# Side-chain changes in a minibinder against SdhE

The site on FAD assembly factor SdhE, from an Alphaproteobacteria bacterium, mixes exposed aromatic and aliphatic side chains with charged ones. A binder must cover the nonpolar surface without stranding the polar groups beside it. All structures and binding effects described here are computed, not measured.

Target sequence: MNTAHSEDVESRRKRLRFRSHYRGMKEMDLLMGSFAVSHIDEFGHEQLDFYEALLDADDLDVWSWITGKPAPNDFDTPVLQMIRDFKFYEHNN

Starting minibinder, 93 residues: SEEEKMEELREEYEEEVEKKAKKYGEKAKKGEITEKDLREYEFIKEVGRAVYMSESLDEMIKSLEKARKEFEKKYPEFVPYFDEVLEKIKKLQ

This is the structural model for those sequences.
């Protein structure tokens, strides 16, 4: 049981999985929604902290960081890099 | 109880949203995503939102009827699918 963090990890995963589909931009919704389906079950609380921060951030800022602009230090995390690596069709197809 | 029926609906449509996100995310990675696929994702997301966010079956029906009106203007081909969902929920009342 996670006494310092009132919500258990499975409940966090479920809640953030839901949020991933409803960002507001059509392309972002599909990207983040499919990313969550593929990866969120791997995340512990620390990775979920990073992911939740991205879900809380402005859509246009996050899109810019995913598509090429450097992210601020607070958002420049391994989870952001996983999303960058996830977003495009494989070259050899 | 109404609460039990609502929770079963929430689980069902959450699963449907995630299934479509996975399917269409994989198609997008392959460069095979179509406008039809995106409309289907938008449809199931709007159903999922209405089911998840509502606090009663009545509210759920009202939210779905609003979404149905919006889809009828842009994507009338989804009207029968909204009607199927609405009929299902109305039978639970």

The binder faces the site with helices 1 and 2. Each step mutates the reference, the best design so far, and is compared with it. Mutations are always in the binder.

## Step 1: E to D at position 14, A to Y at position 21

In helix 1, E14 grazes target K14 and R17, while A21 lies near target H21, L30, G33, S34 and V37. The outcome is a large predicted loss of binding. No reliable pose emerges. Tyrosine may overfill the space around alanine, although the mutations are not separated.

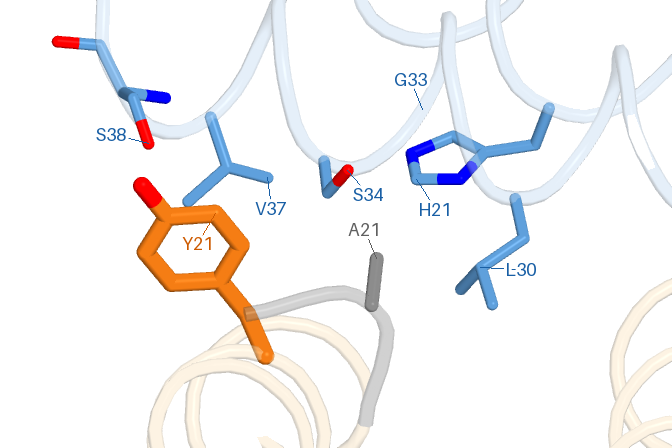
A to Y at position 21, overlaid on the reference pose near target H21, L30, G33, S34 and V37, with the old side chain gray, the new one orange and target residues blue. The close-ups each come from a single predicted structure, whose polar contacts are dashed; a bond that most other predictions lack is treated as absent in the text.

## Step 2: Y to F at position 41, Y to Q at position 52

In helix 2, Y41 hydrogen-bonds to target H21 and the D29 backbone and packs against target D29 and L30. Y52 rests on target F18. The variant is predicted to bind less tightly than the reference. F41 keeps only target L30, while Q52 still meets target F18. The missing Y41 hydroxyl is a plausible cause.

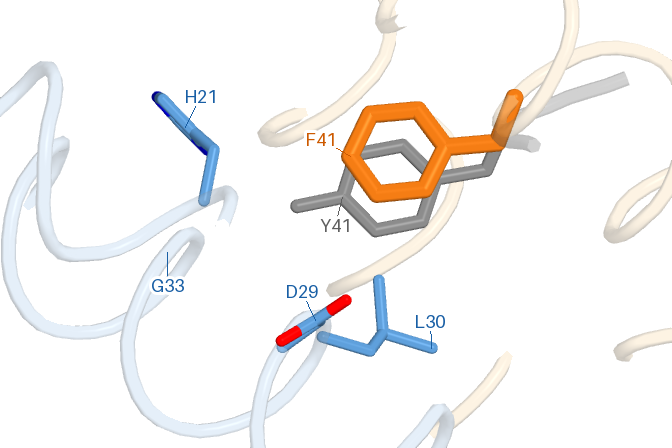
Y to F at position 41, with target H21, D29, L30 and G33.

## Step 3: K to W at position 29, K to I at position 30

In helix 1, K29 lies against target F86, and K30 has no stable contact. Predicted binding decreases sharply. The complex cannot be modelled with confidence, so contacts offer no explanation.

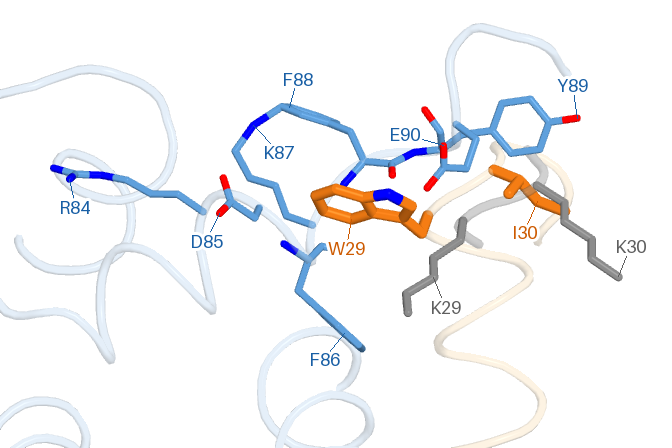
K to W at position 29 and K to I at position 30, overlaid on the reference pose beside target R84 to E90.

## Step 4: I to V at position 33, K to L at position 45

Loop residue I33 touches target L30. K45, in helix 2, packs and hydrogen-bonds with target H21 and Y22 and forms a salt bridge with target D29. The result is a predicted loss of binding. The pose shifts, bringing V33 to target Y89 and L45 to target H21 and L30, and Y41 loses target D29. Leucine cannot pair with aspartate, which may loosen this region.

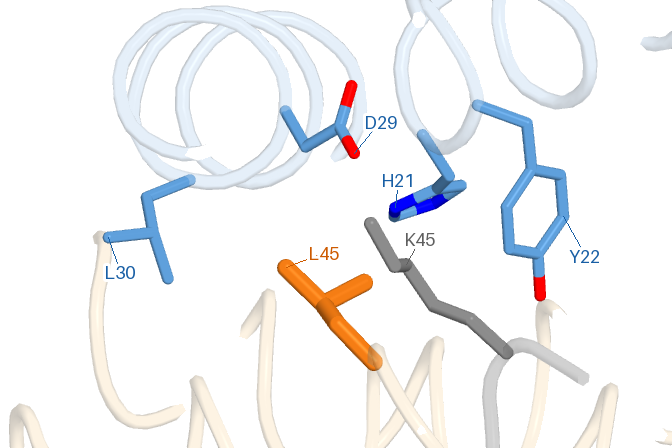
K to L at position 45, with target H21, Y22, D29 and L30.

## Step 5: E to N at position 18, G to W at position 48

E18, in helix 1, forms a salt bridge with target R17 and packs against it and target V37. G48, in helix 2, scarcely reaches target Y22. The variant is predicted to bind more tightly and becomes the reference. N18 hydrogen-bonds to target H21 and keeps V37, W48 covers target F18 and Y22, and binder E14 takes over the salt bridge. Both the hydrogen bond and the aromatic packing may contribute.

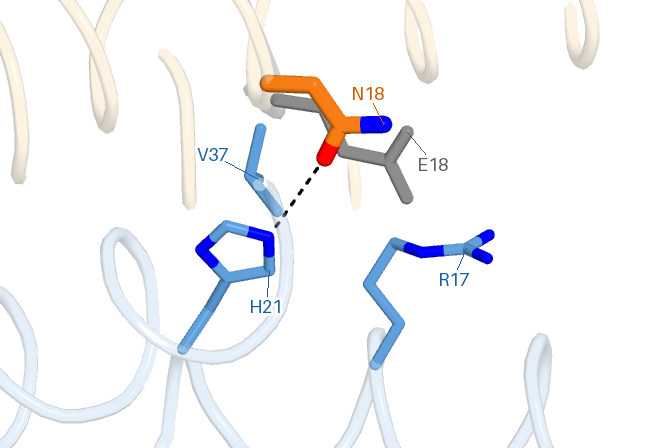
E to N at position 18, with target R17, H21 and V37.

## Step 6: R to H at position 10

R10, in helix 1, makes no lasting target contact. Predicted binding increases, and the mutation is carried forward. H10 only brushes target K14, which explains little. Removing positive charge near that lysine may help.

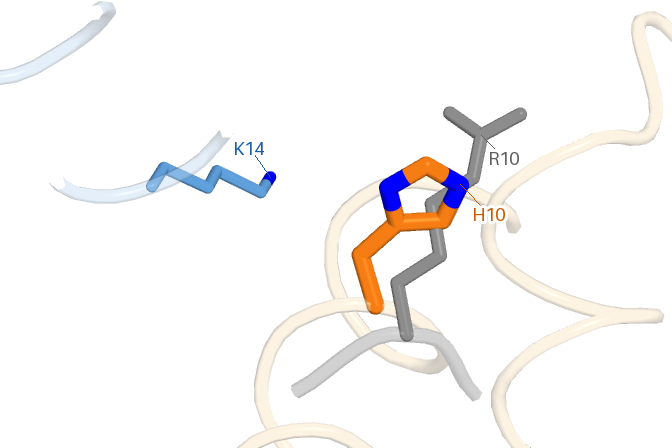
R to H at position 10, with target K14.

## Step 7: Y to F at position 41, Y to L at position 52

Y41 hydrogen-bonds to target H21 and the D29 backbone, and Y52 now rests on target K14 and F18. The outcome is a large loss of predicted binding. No dependable pose results. Both tyrosine hydroxyls are gone, and either change could be responsible.

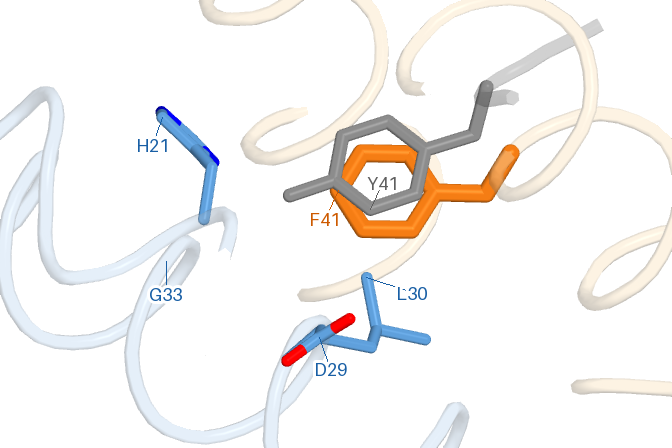
Y to F at position 41, with target H21, D29, L30 and G33.

## Step 8: K to M at position 45, Y to L at position 52

K45 pairs with target D29 beside H21 and Y22, and Y52 contacts target K14 and F18. This variant is predicted to be a much looser binder. Its placement is uncertain, leaving the effects of the lost charge and lost ring unresolved.

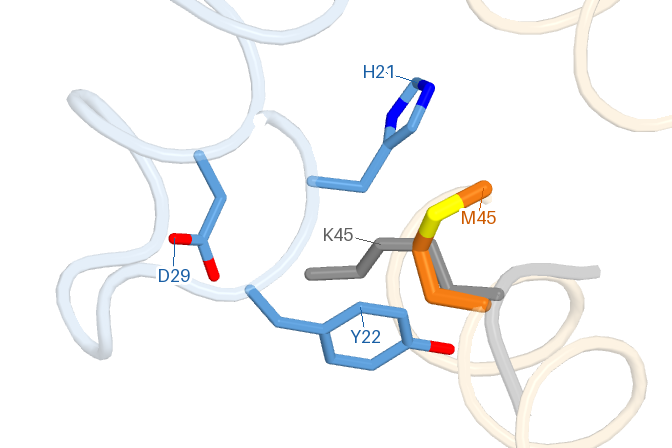
K to M at position 45, with target H21, Y22 and D29.

## Step 9: K to M at position 45

Here K45, the partner of target D29, changes alone. Predicted binding falls steeply. M45 preserves the packing on target H21 and Y22 and the backbone hydrogen bond to Y22, but the salt bridge disappears, as does binder E14's contact with target K14. Methionine resembles lysine in shape, so charge appears to be what matters.

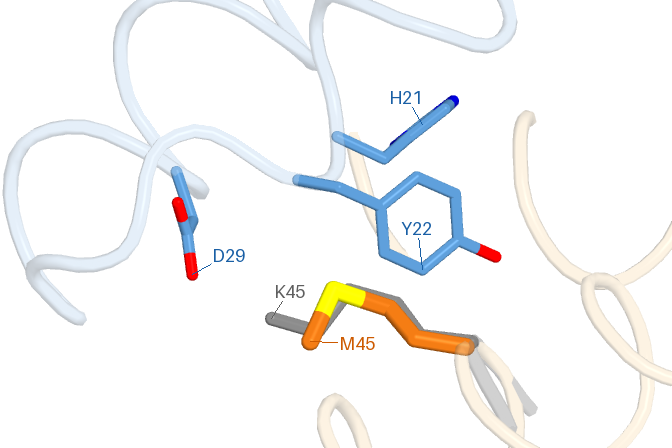
K to M at position 45, with target H21, Y22 and D29.

## Step 10: G to F at position 25, I to Y at position 44

G25, in helix 1, sits just within reach of target L30, S34 and F88. I44, in helix 2, has no stable target contact. The result is a predicted gain in binding, and both mutations enter the reference. F25 packs against target L30, L31, S34 and F86, while Y44 stays clear. Binder A21 gains target G33, and binder Y24 and E14 lose packing. Filling a largely hydrophobic patch is the likely benefit, although F25 is not tested alone.

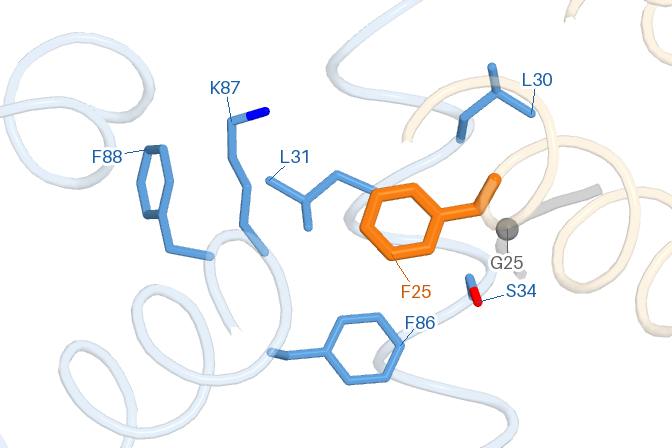
G to F at position 25, with target L30, L31, S34, F86, K87 and F88.

## Step 11: I to V at position 33, Y to F at position 52

I33 now only skims target L30, and Y52 lies on target K14 and F18. The variant is expected to bind far more weakly than the reference. Without a trustworthy pose, the cause cannot be located in either small truncation.

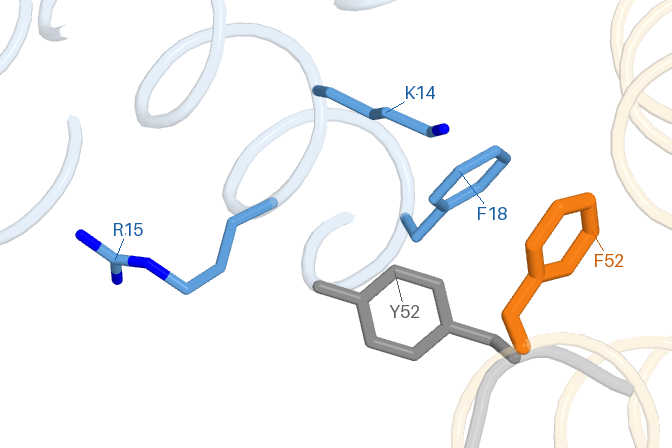
Y to F at position 52, with target K14, R15 and F18.

## Step 12: Y to F at position 41, M to F at position 53

Y41 links target H21 and D29, and M53, in helix 2, touches target F18. Predicted binding drops markedly. F53 keeps that contact, but F41 retains only target L30. Binder V17 and A21 also lose target H21 and G33, respectively. The absent hydrogen bonds are again the likelier explanation.

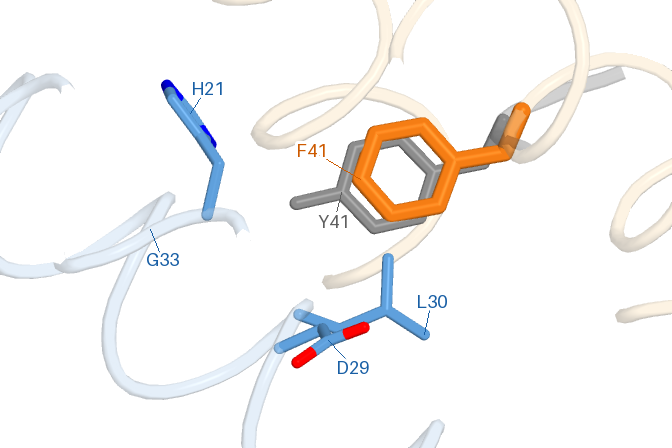
Y to F at position 41, with target H21, D29, L30 and G33.

## Step 13: Y to M at position 41

Y41, which engages target H21, D29 and L30, is the only residue changed. The outcome is a large predicted loss of binding. M41 hardly reaches target L30, the pose moves, and binder K45 and A21 lose target H21 and G33, respectively. The tyrosine's ring and hydroxyl appear to hold the helices in register.

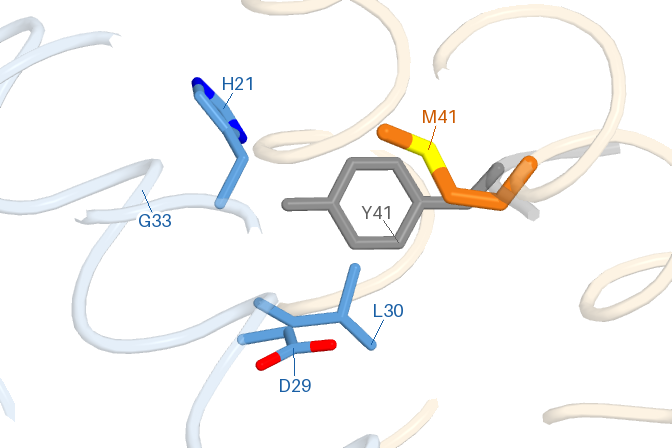
Y to M at position 41, with target H21, D29, L30 and G33.

## Step 14: Y to F at position 52

Y52 spans target K14 and F18. The mutant is predicted to bind much less tightly. F52 keeps target F18 but loses K14. The hydroxyl may supply reach and a polar edge suited to the lysine, although no hydrogen bond is seen.

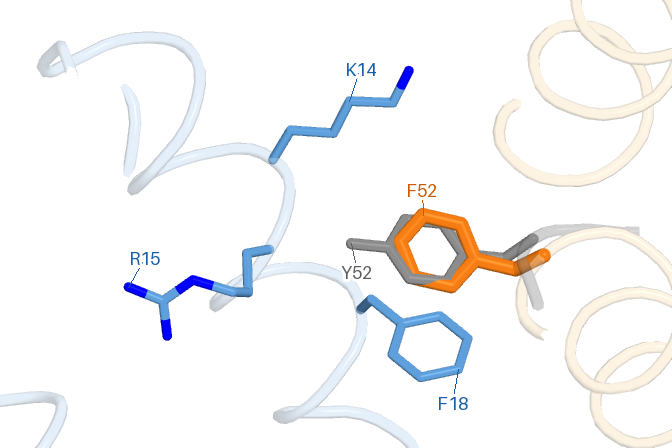
Y to F at position 52, with target K14, R15 and F18.

## Step 15: F to L at position 25, K to F at position 45

F25 covers target L30, L31, S34 and F86, and K45 pairs with target D29. Predicted binding decreases greatly. No credible pose is found. Given step 9, losing the charge may suffice, so L25 cannot be judged separately.

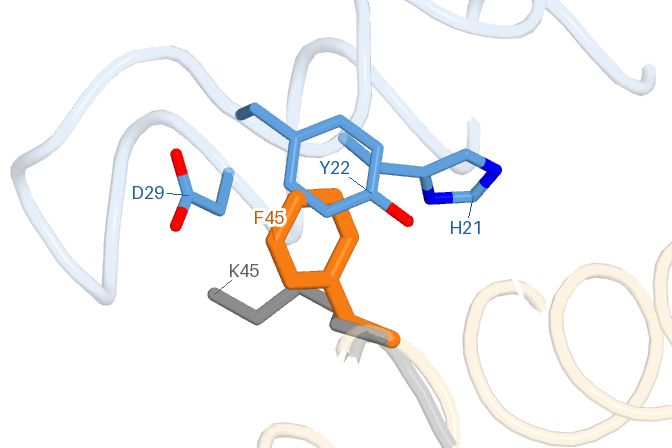
K to F at position 45, overlaid on the reference pose with target H21, Y22 and D29.

## Step 16: E to Q at position 14, Y to N at position 24

In helix 1, E14 forms a salt bridge with target R17, and Y24 grazes target L30. The result is a large loss of computed binding. Q14 only brushes target K14 and R17, and binder A21 loses target G33. N24 packs on target L30, and binder K45 and W48 add contacts with target H21, but these apparently do not offset the lost charge pair and ring.

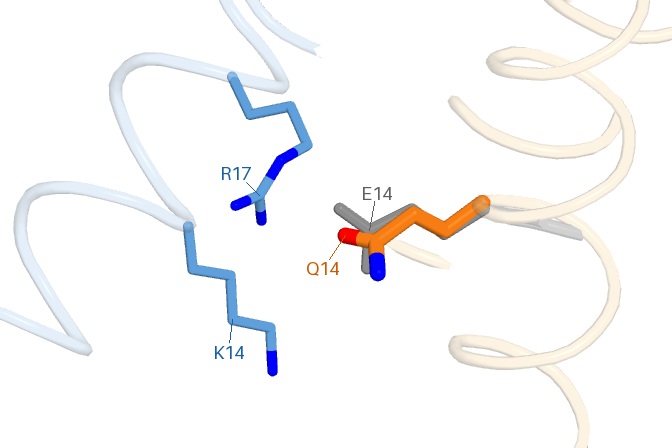
E to Q at position 14, with target K14 and R17.

## Step 17: F to Q at position 25, Y to W at position 52

F25 fills the patch around target L30 and L31, and Y52 meets target K14 and F18. The variant is predicted to be a far weaker binder. Q25 keeps target S34 and F86 but leaves both leucines, and binder A21 loses target G33. W52 retains the tyrosine's partners. Lost hydrophobic packing is the more visible defect, though tryptophan may contribute.

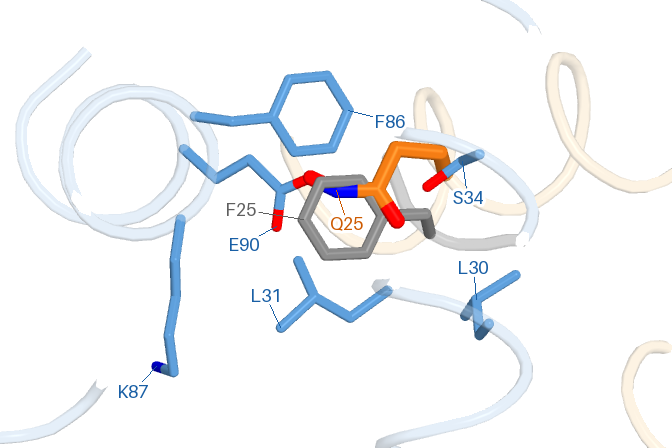
F to Q at position 25, with target L30, L31, S34, F86, K87 and E90.

## Step 18: K to E at position 22, E to I at position 42

K22, in helix 1, lies along target S34 and V37. E42, in helix 2, sits near the like charge of target D29. Predicted binding declines sharply. E22 keeps only target V37, I42 makes no stable contact, and binder A21 loses target G33, while binder L38 gains target K26. Any relief of repulsion appears to be outweighed, for reasons the contacts leave unclear.

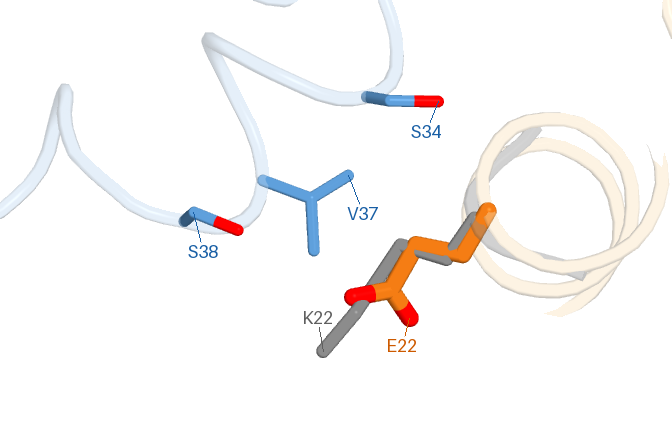
K to E at position 22, with target S34, V37 and S38.

## Step 19: E to Q at position 14, Y to H at position 41

E14 pairs with target R17, and Y41 hydrogen-bonds to target H21 and the D29 backbone. The outcome is a large predicted loss of binding. Q14 replaces the salt bridge with a hydrogen bond, H41 keeps only target L30, and binder A21 loses target G33. Histidine is probably too short to reach the tyrosine's polar partners, though both mutations may count.

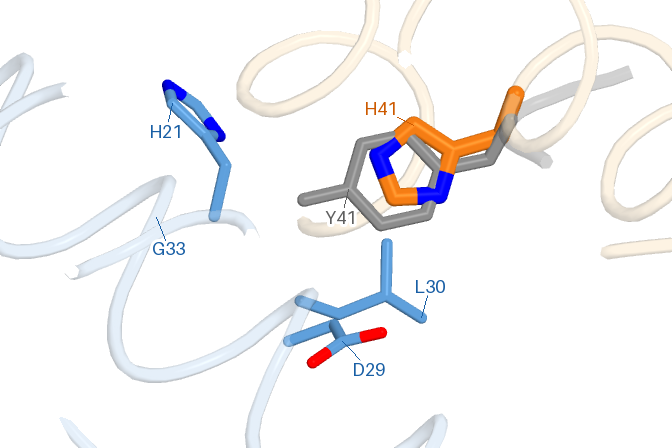
Y to H at position 41, with target H21, D29, L30 and G33.

## The resulting design

The best design comes from step 10 and carries H10, N18, F25, Y44 and W48. It is predicted to bind far better than the start, with a confidently modelled interface.

Final sequence: SEEEKMEELHEEYEEEVNKKAKKYFEKAKKGEITEKDLREYEFYKEVWRAVYMSESLDEMIKSLEKARKEFEKKYPEFVPYFDEVLEKIKKLQ

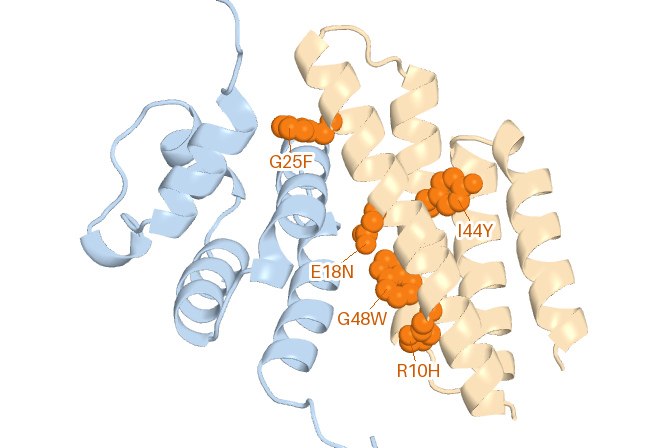
The final complex, with the target pale blue, the binder pale orange and side chains that differ from the start as orange spheres.

## What the target wants from a binder

The predictions favor a polar core flanked by aromatic packing. Single mutations support tyrosine at binder position 41 for target H21 and the D29 backbone, lysine at 45 for the D29 carboxylate, and tyrosine at 52 for target K14 and F18. They also favor histidine over arginine at 10.

Paired mutations suggest, less directly, phenylalanine at binder position 25 for target L30, L31 and F86, tryptophan at 48 for target F18, asparagine at 18 for target H21, and glutamate at 14 for target R17.

The predictions disfavor removing the charge at 45 or replacing either tyrosine at 41 or 52, even with a similar side chain. Bulk at 21 and a polar residue at 25 are also suspect. Large hydrophobic groups appear most useful where a glycine leaves room opposite nonpolar target surface.